Side-chain swaps in a minibinder against TraP

The target was the bacterial protein TraP, or possibly one domain of it. Its binding site spanned several strands and neighboring loops, mixing hydrophobic side chains with charged groups and exposed backbone.

Target sequence: MSGPTMAPVDGRRELKPEGHELLLIANESRLLDKVVNGAWQSNYIGSRGGLPKGLYDLTGAERPGKTGATKSFEGNVLHVDKKHVYQLQSNDKGKSNMVRHDLSLYKSPPDIGSMTKVDYVRGAGQVVGREQTLER

Starting binder, a helical design of 86 residues: MRREREARRAELIAAVAEYLSYQWETSNLSKDKIADFLIDIFVDEGVTRREFKQILRDRGFPDEAALARRFGRKQREEQRRAAAQQ

Predicted starting complex, target first:
């Protein structure tokens, strides 16, 4: 074997593809985890800031623009990068859903923790309403 | 209520088990750090100590008894914090 050996070490087959990103929120921290060379690399990116604890799949987030969706997505912003806004969609079914929106839909990057609502018509999204803080 | 809680736990357990299955062996994080993050999430979601031990066994993690003791300490710590905020 002459190439880099980045395969899982124990035969489990659950490693995500190269470049896959997760957001871990715990211990008053936000960590951005990424698969790099067949292994998870975790980097601290900020404090928890009152956001709900959990492990969130950023790369696997629903992409209404790509799927051609016609529906509304409402919930708190958990993460913003150079191209995308990641929202934890609010619902009362007990499941969390990560949704990815193009950053270009926003006039300016929304604050982490703010409430956002994005309406889609056949994949064309439009931000509706203003940011709302995660205060209760 | 019970179905929503069970669905949340199942989703969380599956995602965290995936994280542990690989991160435990190949992460730039120490095993202690990984354990701290997982325990914090599980305690917050109301996972019981028994459920936590079963997750560890199902995924083949070593030292389940030591991890379960850390879990218990975290639970008591969170109970003290909650009481102090009343």

All structures and binding outcomes here were computed from models, and none was measured.

At the start, Y19, Y22 and Q23 on the binder's first helix lay around target D33 and W40. Binder N28 and L29, in the following loop, met target S42. On the second helix, F37 and I41 covered a patch around target L24 and A26, while binder D40 and D44 formed salt bridges with target K53. Each variant was made from the best design so far, called the reference, and compared with it.

The first variant swapped E to Q at position 25 and L to K at position 29. E25, on the first helix, had no steady target contact, while L29 rested against target S42. Following these swaps, predicted binding was greatly reduced. The binder could not be placed reliably, so no new contacts showed which swap was responsible.

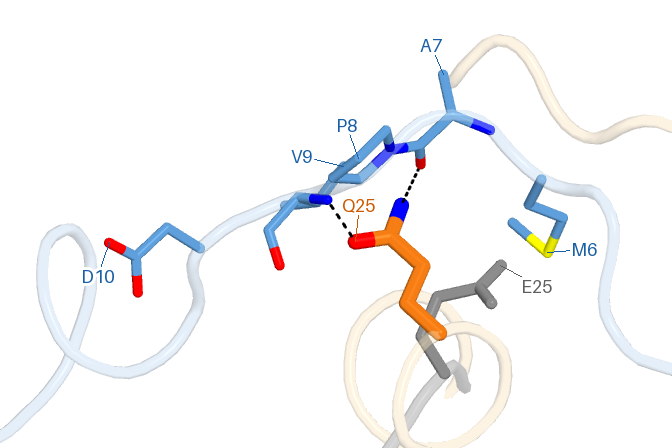
E to Q at position 25 near target P8, V9 and D10, with the old side chain gray, the new one orange and target residues blue. Throughout, dashed lines are the polar contacts of just the one model drawn; a bond that most other predictions lack is treated as absent in the text.

Next came F to Y at position 37 and I to E at position 41. F37 touched target L24, A26, N27, S29 and L31, and I41 touched target A26 and G54. In this variant, the binder's modeled hold was far weaker. No dependable pose emerged, perhaps because a hydroxyl and a carboxylate are costly to bury against a largely nonpolar patch.

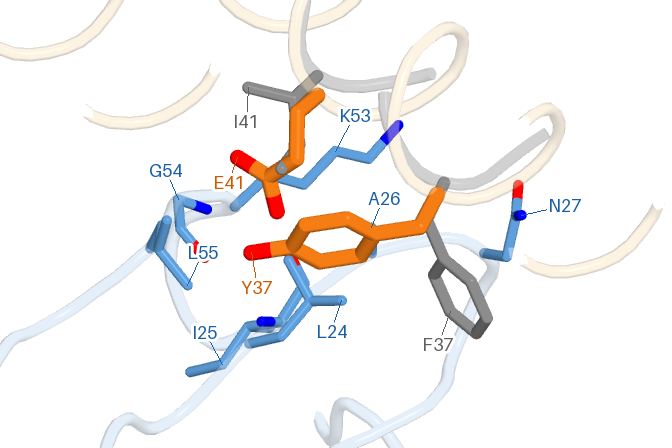
F to Y at position 37 and I to E at position 41, overlaid on the reference pose near target L24, A26 and G54.

Another variant combined Y to F at position 22, L to Y at position 29 and G to W at position 60. Y22 touched target P8, L15 and W40 and hydrogen-bonded to the target's G38 backbone. L29 met target S42, and loop residue G60 had no steady partner. The swaps rendered the binder much less sticky in the prediction. Without a credible pose, the lost hydroxyl and added bulk both remained possible causes.

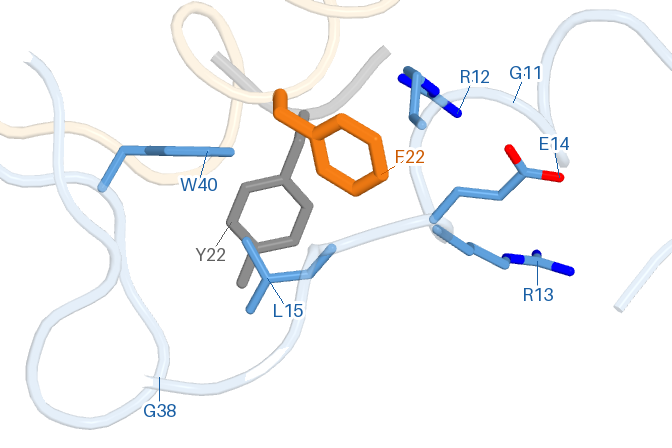
Y to F at position 22, near target L15, G38 and W40.

Y to F at position 22 was also tried with R to K at position 8 and L to R at position 29. R8, on the first helix, grazed target G94, while binder Y22 and L29 had the contacts just described. Introducing these swaps was predicted to lower binding sharply. The binder's placement was uncertain, and no single swap could be blamed.

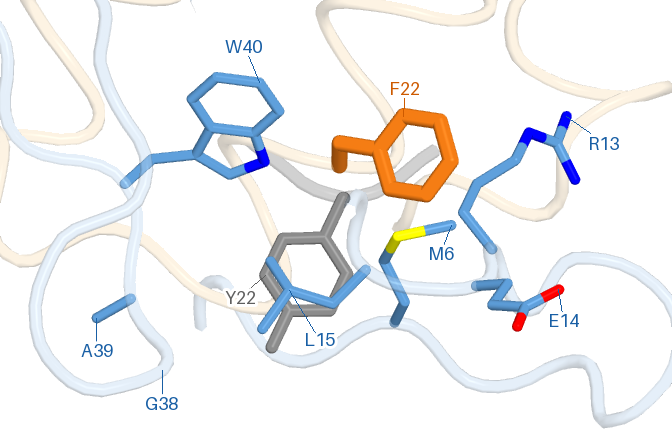
Y to F at position 22, near target R13, L15 and W40.

The next set was E to D at position 18, N to S at position 28 and F to Q at position 37. E18, on the first helix, brushed target E14. N28 touched target Q41 and S42, hydrogen-bonding to the latter's backbone, and binder F37 covered the nonpolar patch. This set fell far below the reference in predicted binding. It yielded no reliable complex, possibly because serine was too short and glutamine too polar.

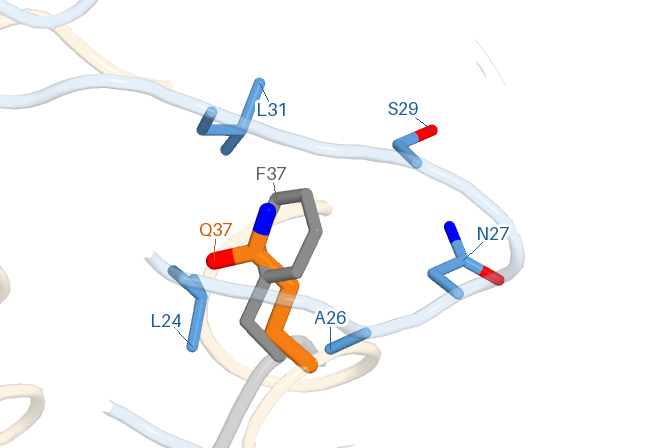
F to Q at position 37, near target L24, A26 and L31.

A single swap followed, R to Y at position 59, on the third helix, where the arginine had no steady target contact. Following this swap, predicted binding was enhanced, and the variant became the reference. The tyrosine made no steady contact either. The pose shifted and binder N28 lost its packing against target Q41, so the contacts did not explain the gain.

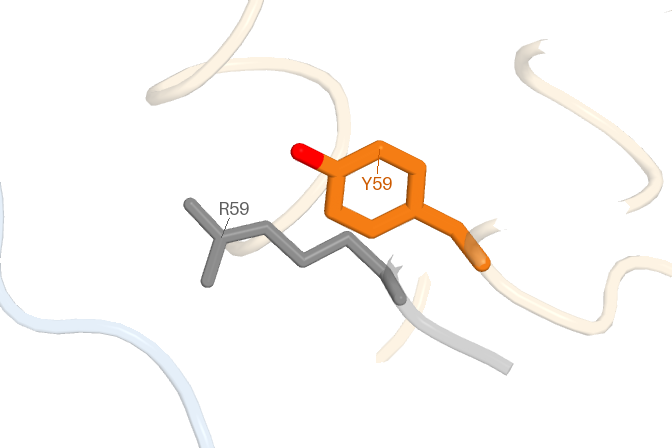
R to Y at position 59, with no target residue close enough to draw.

Onto this reference went R to Y at position 8, L to V at position 12 and N to S at position 28. R8 grazed target G94, L12 on the same helix grazed target G54 and L55, and N28 bonded to the target's S42 backbone. The binder's computed hold was weaker in this variant. Y8 gained packing against target K95 and a backbone hydrogen bond with target S96, but binder V12 lost contact and S28 lost its bond. The two shortened side chains may have outweighed that gain.

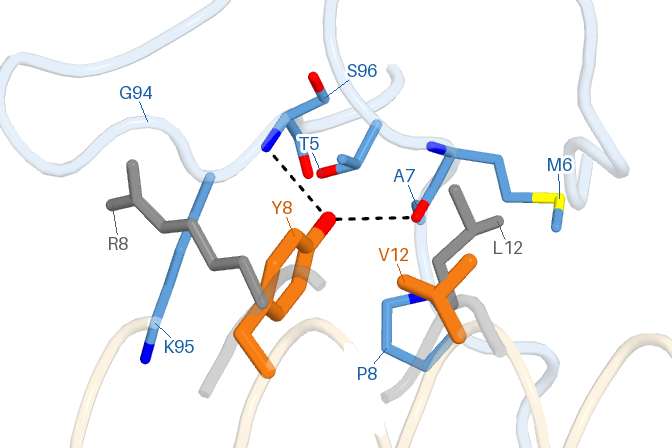
R to Y at position 8 and L to V at position 12, with target G94, K95 and S96.

The next variant paired E to K at position 18 with I to R at position 41. In this reference E18 had no steady partner, and I41 sat against target A26. The pair rendered the modeled binder far less sticky, with no trustworthy pose. Both charges tried at position 41 had now accompanied large losses, suggesting a nonpolar preference, although neither was tested alone.

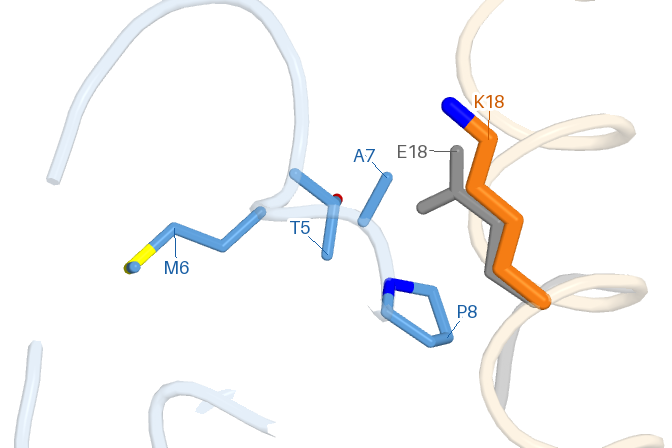
E to K at position 18, overlaid on the reference pose near target M6, A7 and P8.

N to T at position 28 was then made alone, replacing the asparagine bonded to the target's S42 backbone. Introducing it was predicted to lower binding greatly. Threonine only skimmed target S42, and binder D40 lost its packing against target A26. Like serine, threonine probably lacked the reach of the amide. Its branching near the backbone may also have strained the loop.

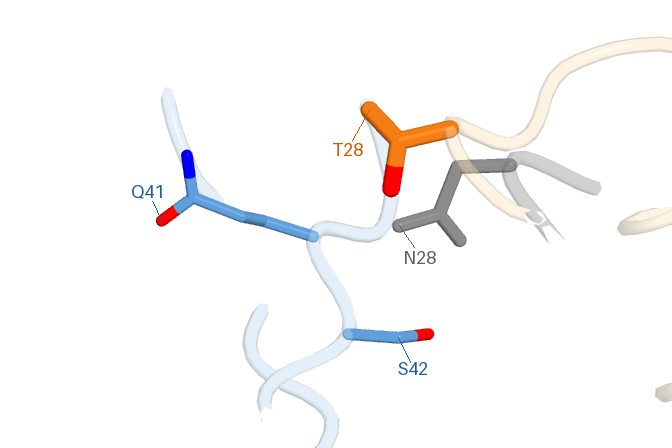
N to T at position 28, beside target Q41 and S42.

Y to F at position 22 returned on its own, with the tyrosine now lying against target R13 and W40. The swap underperformed the reference in predicted binding. Phenylalanine touched target L15 and W40, and binder R8, E18 and N28 gained contacts with target G94, R13 and Q41, respectively. The polar hydroxyl seemed to matter, although it made no steady hydrogen bond to the target in this reference, leaving the reason unclear.

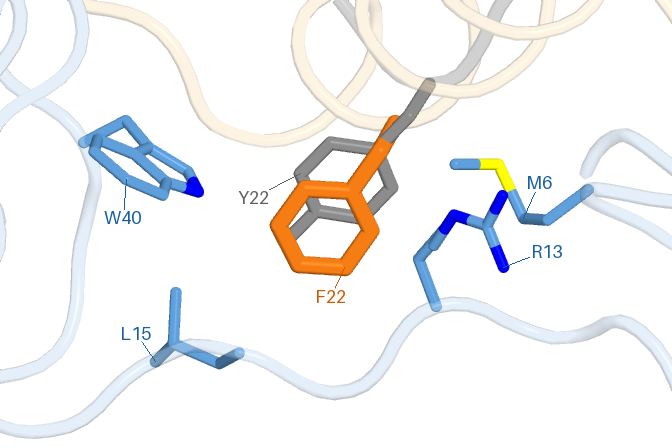
Y to F at position 22, with target M6, R13, L15 and W40.

Three first-helix swaps came together: R to Q at position 8, A to K at position 15 and Y to I at position 19. R8 grazed target G94, and A15 grazed target L55. Y19 lay against target L22, D33, W40 and L55, hydrogen-bonding to the aspartate. Following these swaps, predicted binding was essentially unaltered, and the reference stayed. Q8 made only glancing contacts, while I19 kept the hydrophobic partners but lost target D33. Binder K15 and V16 now pressed against target L55, perhaps compensating.

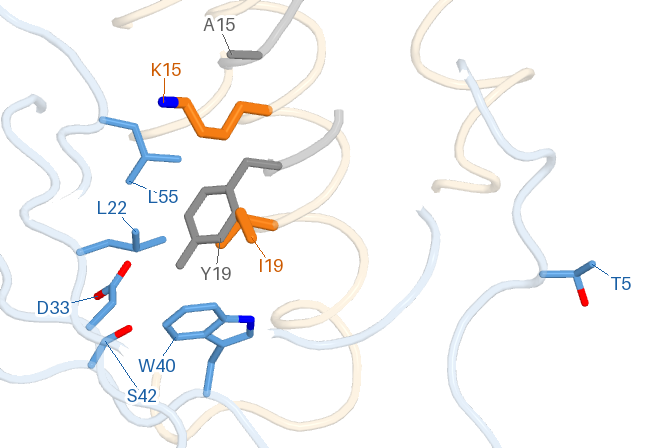
Y to I at position 19 and A to K at position 15, near target D33, W40 and L55.

Then came E to L at position 18, F to L at position 37 and D to E at position 44. E18 lacked a steady partner, F37 covered the patch around target L24, and D44 paired with target K53. In this variant, the expected hold was far weaker, and no convincing pose appeared. Keeping position 37 hydrophobic and position 44 acidic was not enough in this combination, so shape or reach may have mattered.

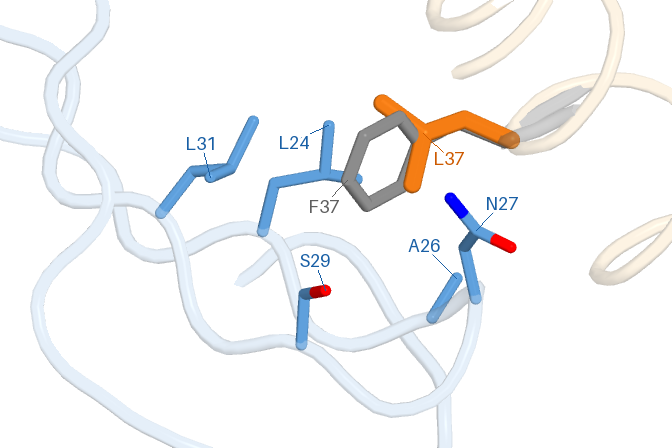
F to L at position 37, overlaid on the reference pose near target L24, A26 and L31.

Another variant carried R to E at position 8, Y to H at position 19 and F to M at position 37. R8 grazed target G94, Y19 bonded to target D33 amid hydrophobic neighbors, and binder F37 covered the nonpolar patch. These swaps rendered the binder stickier in the prediction, and all three entered the reference. In a shifted pose, E8 touched target K95 and bonded to the target's S96 backbone. H19 kept the tyrosine's contacts, and M37 kept all the phenylalanine's except target S29. An acid near a lysine, a compact hydrogen-bonding ring and a flexible hydrophobic chain could each have helped, but none was isolated.

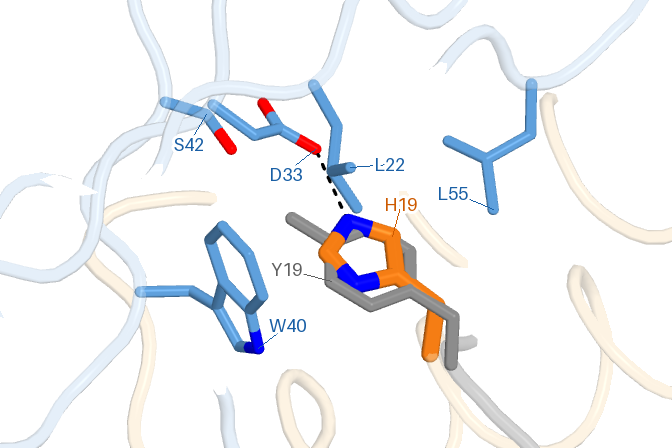
Y to H at position 19, among target L22, D33, W40 and L55.

Next were E to M at position 8, T to F at position 26 and M to W at position 37. E8 and M37 had the contacts just described, and loop residue T26 brushed target A39 and W40. Introducing these swaps was predicted to lower binding steeply. No reliable pose remained, though crowding by the large rings or removal of the glutamate were plausible causes.

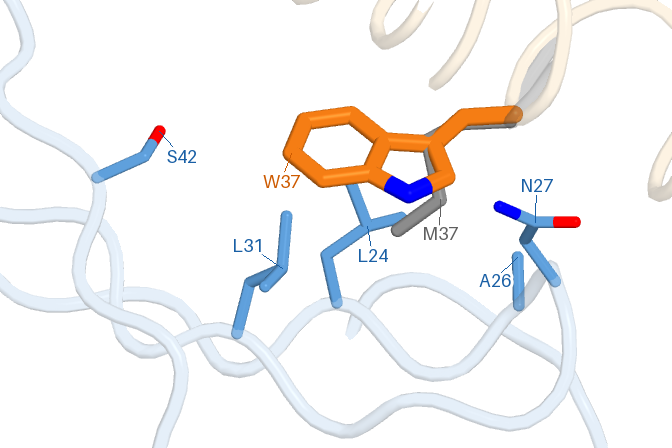
M to W at position 37, overlaid on the reference pose near target L24, A26 and L31.

Q to M at position 23 was paired with T to G at position 26. Q23 hydrogen-bonded to target D33 and S42 and leaned on target W40, while T26 brushed target A39 and W40. The pair outperformed the reference in predicted binding and was carried forward. M23 lay against target D33 and W40, G26 kept the light contacts, and binder H19 gained a hydrogen bond to target W40. Binder Y22 lost its packing against target R13. Methionine may have suited the tryptophan ring, or glycine may have relaxed the loop.

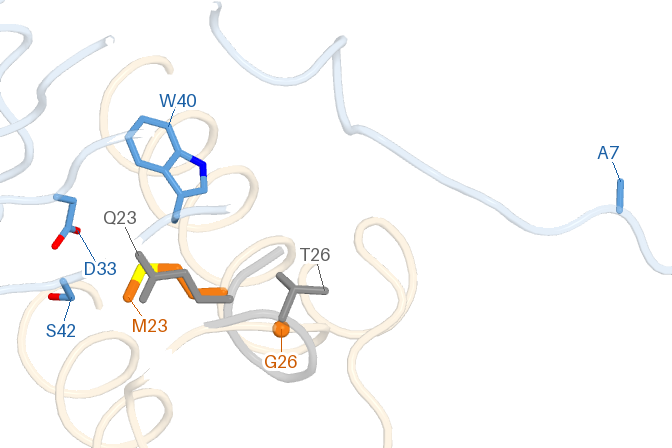
Q to M at position 23 and T to G at position 26, near target D33, W40 and S42.

L to N at position 29 replaced the loop leucine resting against target S42. Following this swap, predicted binding was reduced. N29 kept that contact and added a backbone hydrogen bond, but the pose shifted. Despite some new packing, binder E8 and E18 lost their bonds to the backbone of target S96 and R13, and binder V16 left target L55. The local gain probably cost more elsewhere.

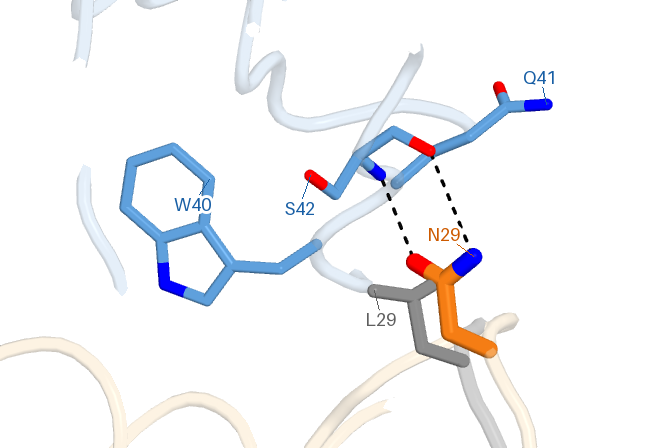
L to N at position 29, with the old binder overlaid on the new pose near target W40, Q41 and S42.

The best design therefore carried R to E at position 8, Y to H at position 19, Q to M at position 23, T to G at position 26, F to M at position 37 and R to Y at position 59. It was predicted to bind far better than the start, with a confidently modeled interface in which Y59 now touched target G11 and R12.

Final binder: MRREREAERAELIAAVAEHLSYMWEGSNLSKDKIADMLIDIFVDEGVTRREFKQILRDYGFPDEAALARRFGRKQREEQRRAAAQQ

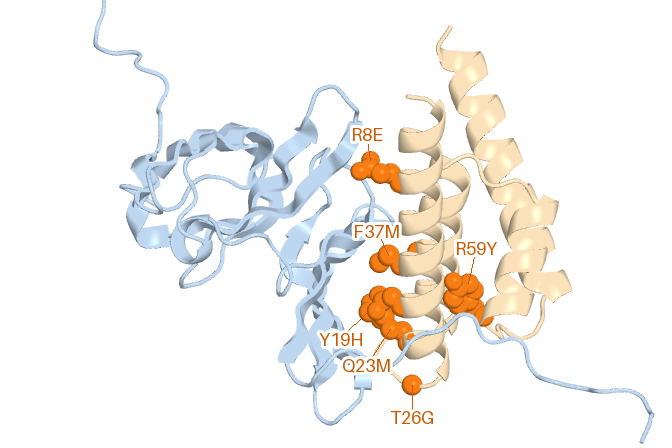
The whole final complex, with the target pale blue, the binder pale orange and side chains that differ from the start as orange spheres.

The predictions favored a first helix that combined packing with hydrogen bonds around target D33 and W40, using a polar ring at position 19, tyrosine at 22 and methionine at 23. In the loop they favored asparagine at 28, reaching the target's S42 backbone, and leucine at 29. On the second helix they favored nonpolar methionine at 37 and isoleucine at 41 around target A26. Acidic side chains completed the interface, with binder E8 near target K95, binder E25 paired with target R12, and binder D40 and D44 with target K53.

Single swaps argued most directly against threonine at position 28, phenylalanine at 22 and asparagine at 29. Less certainly, because those swaps came in groups, the predictions disfavored charges at 29 or 41, a bulky ring at 26, and tyrosine, glutamine, leucine or tryptophan at 37. New contacts alone did not ensure better predicted binding when existing ones were lost.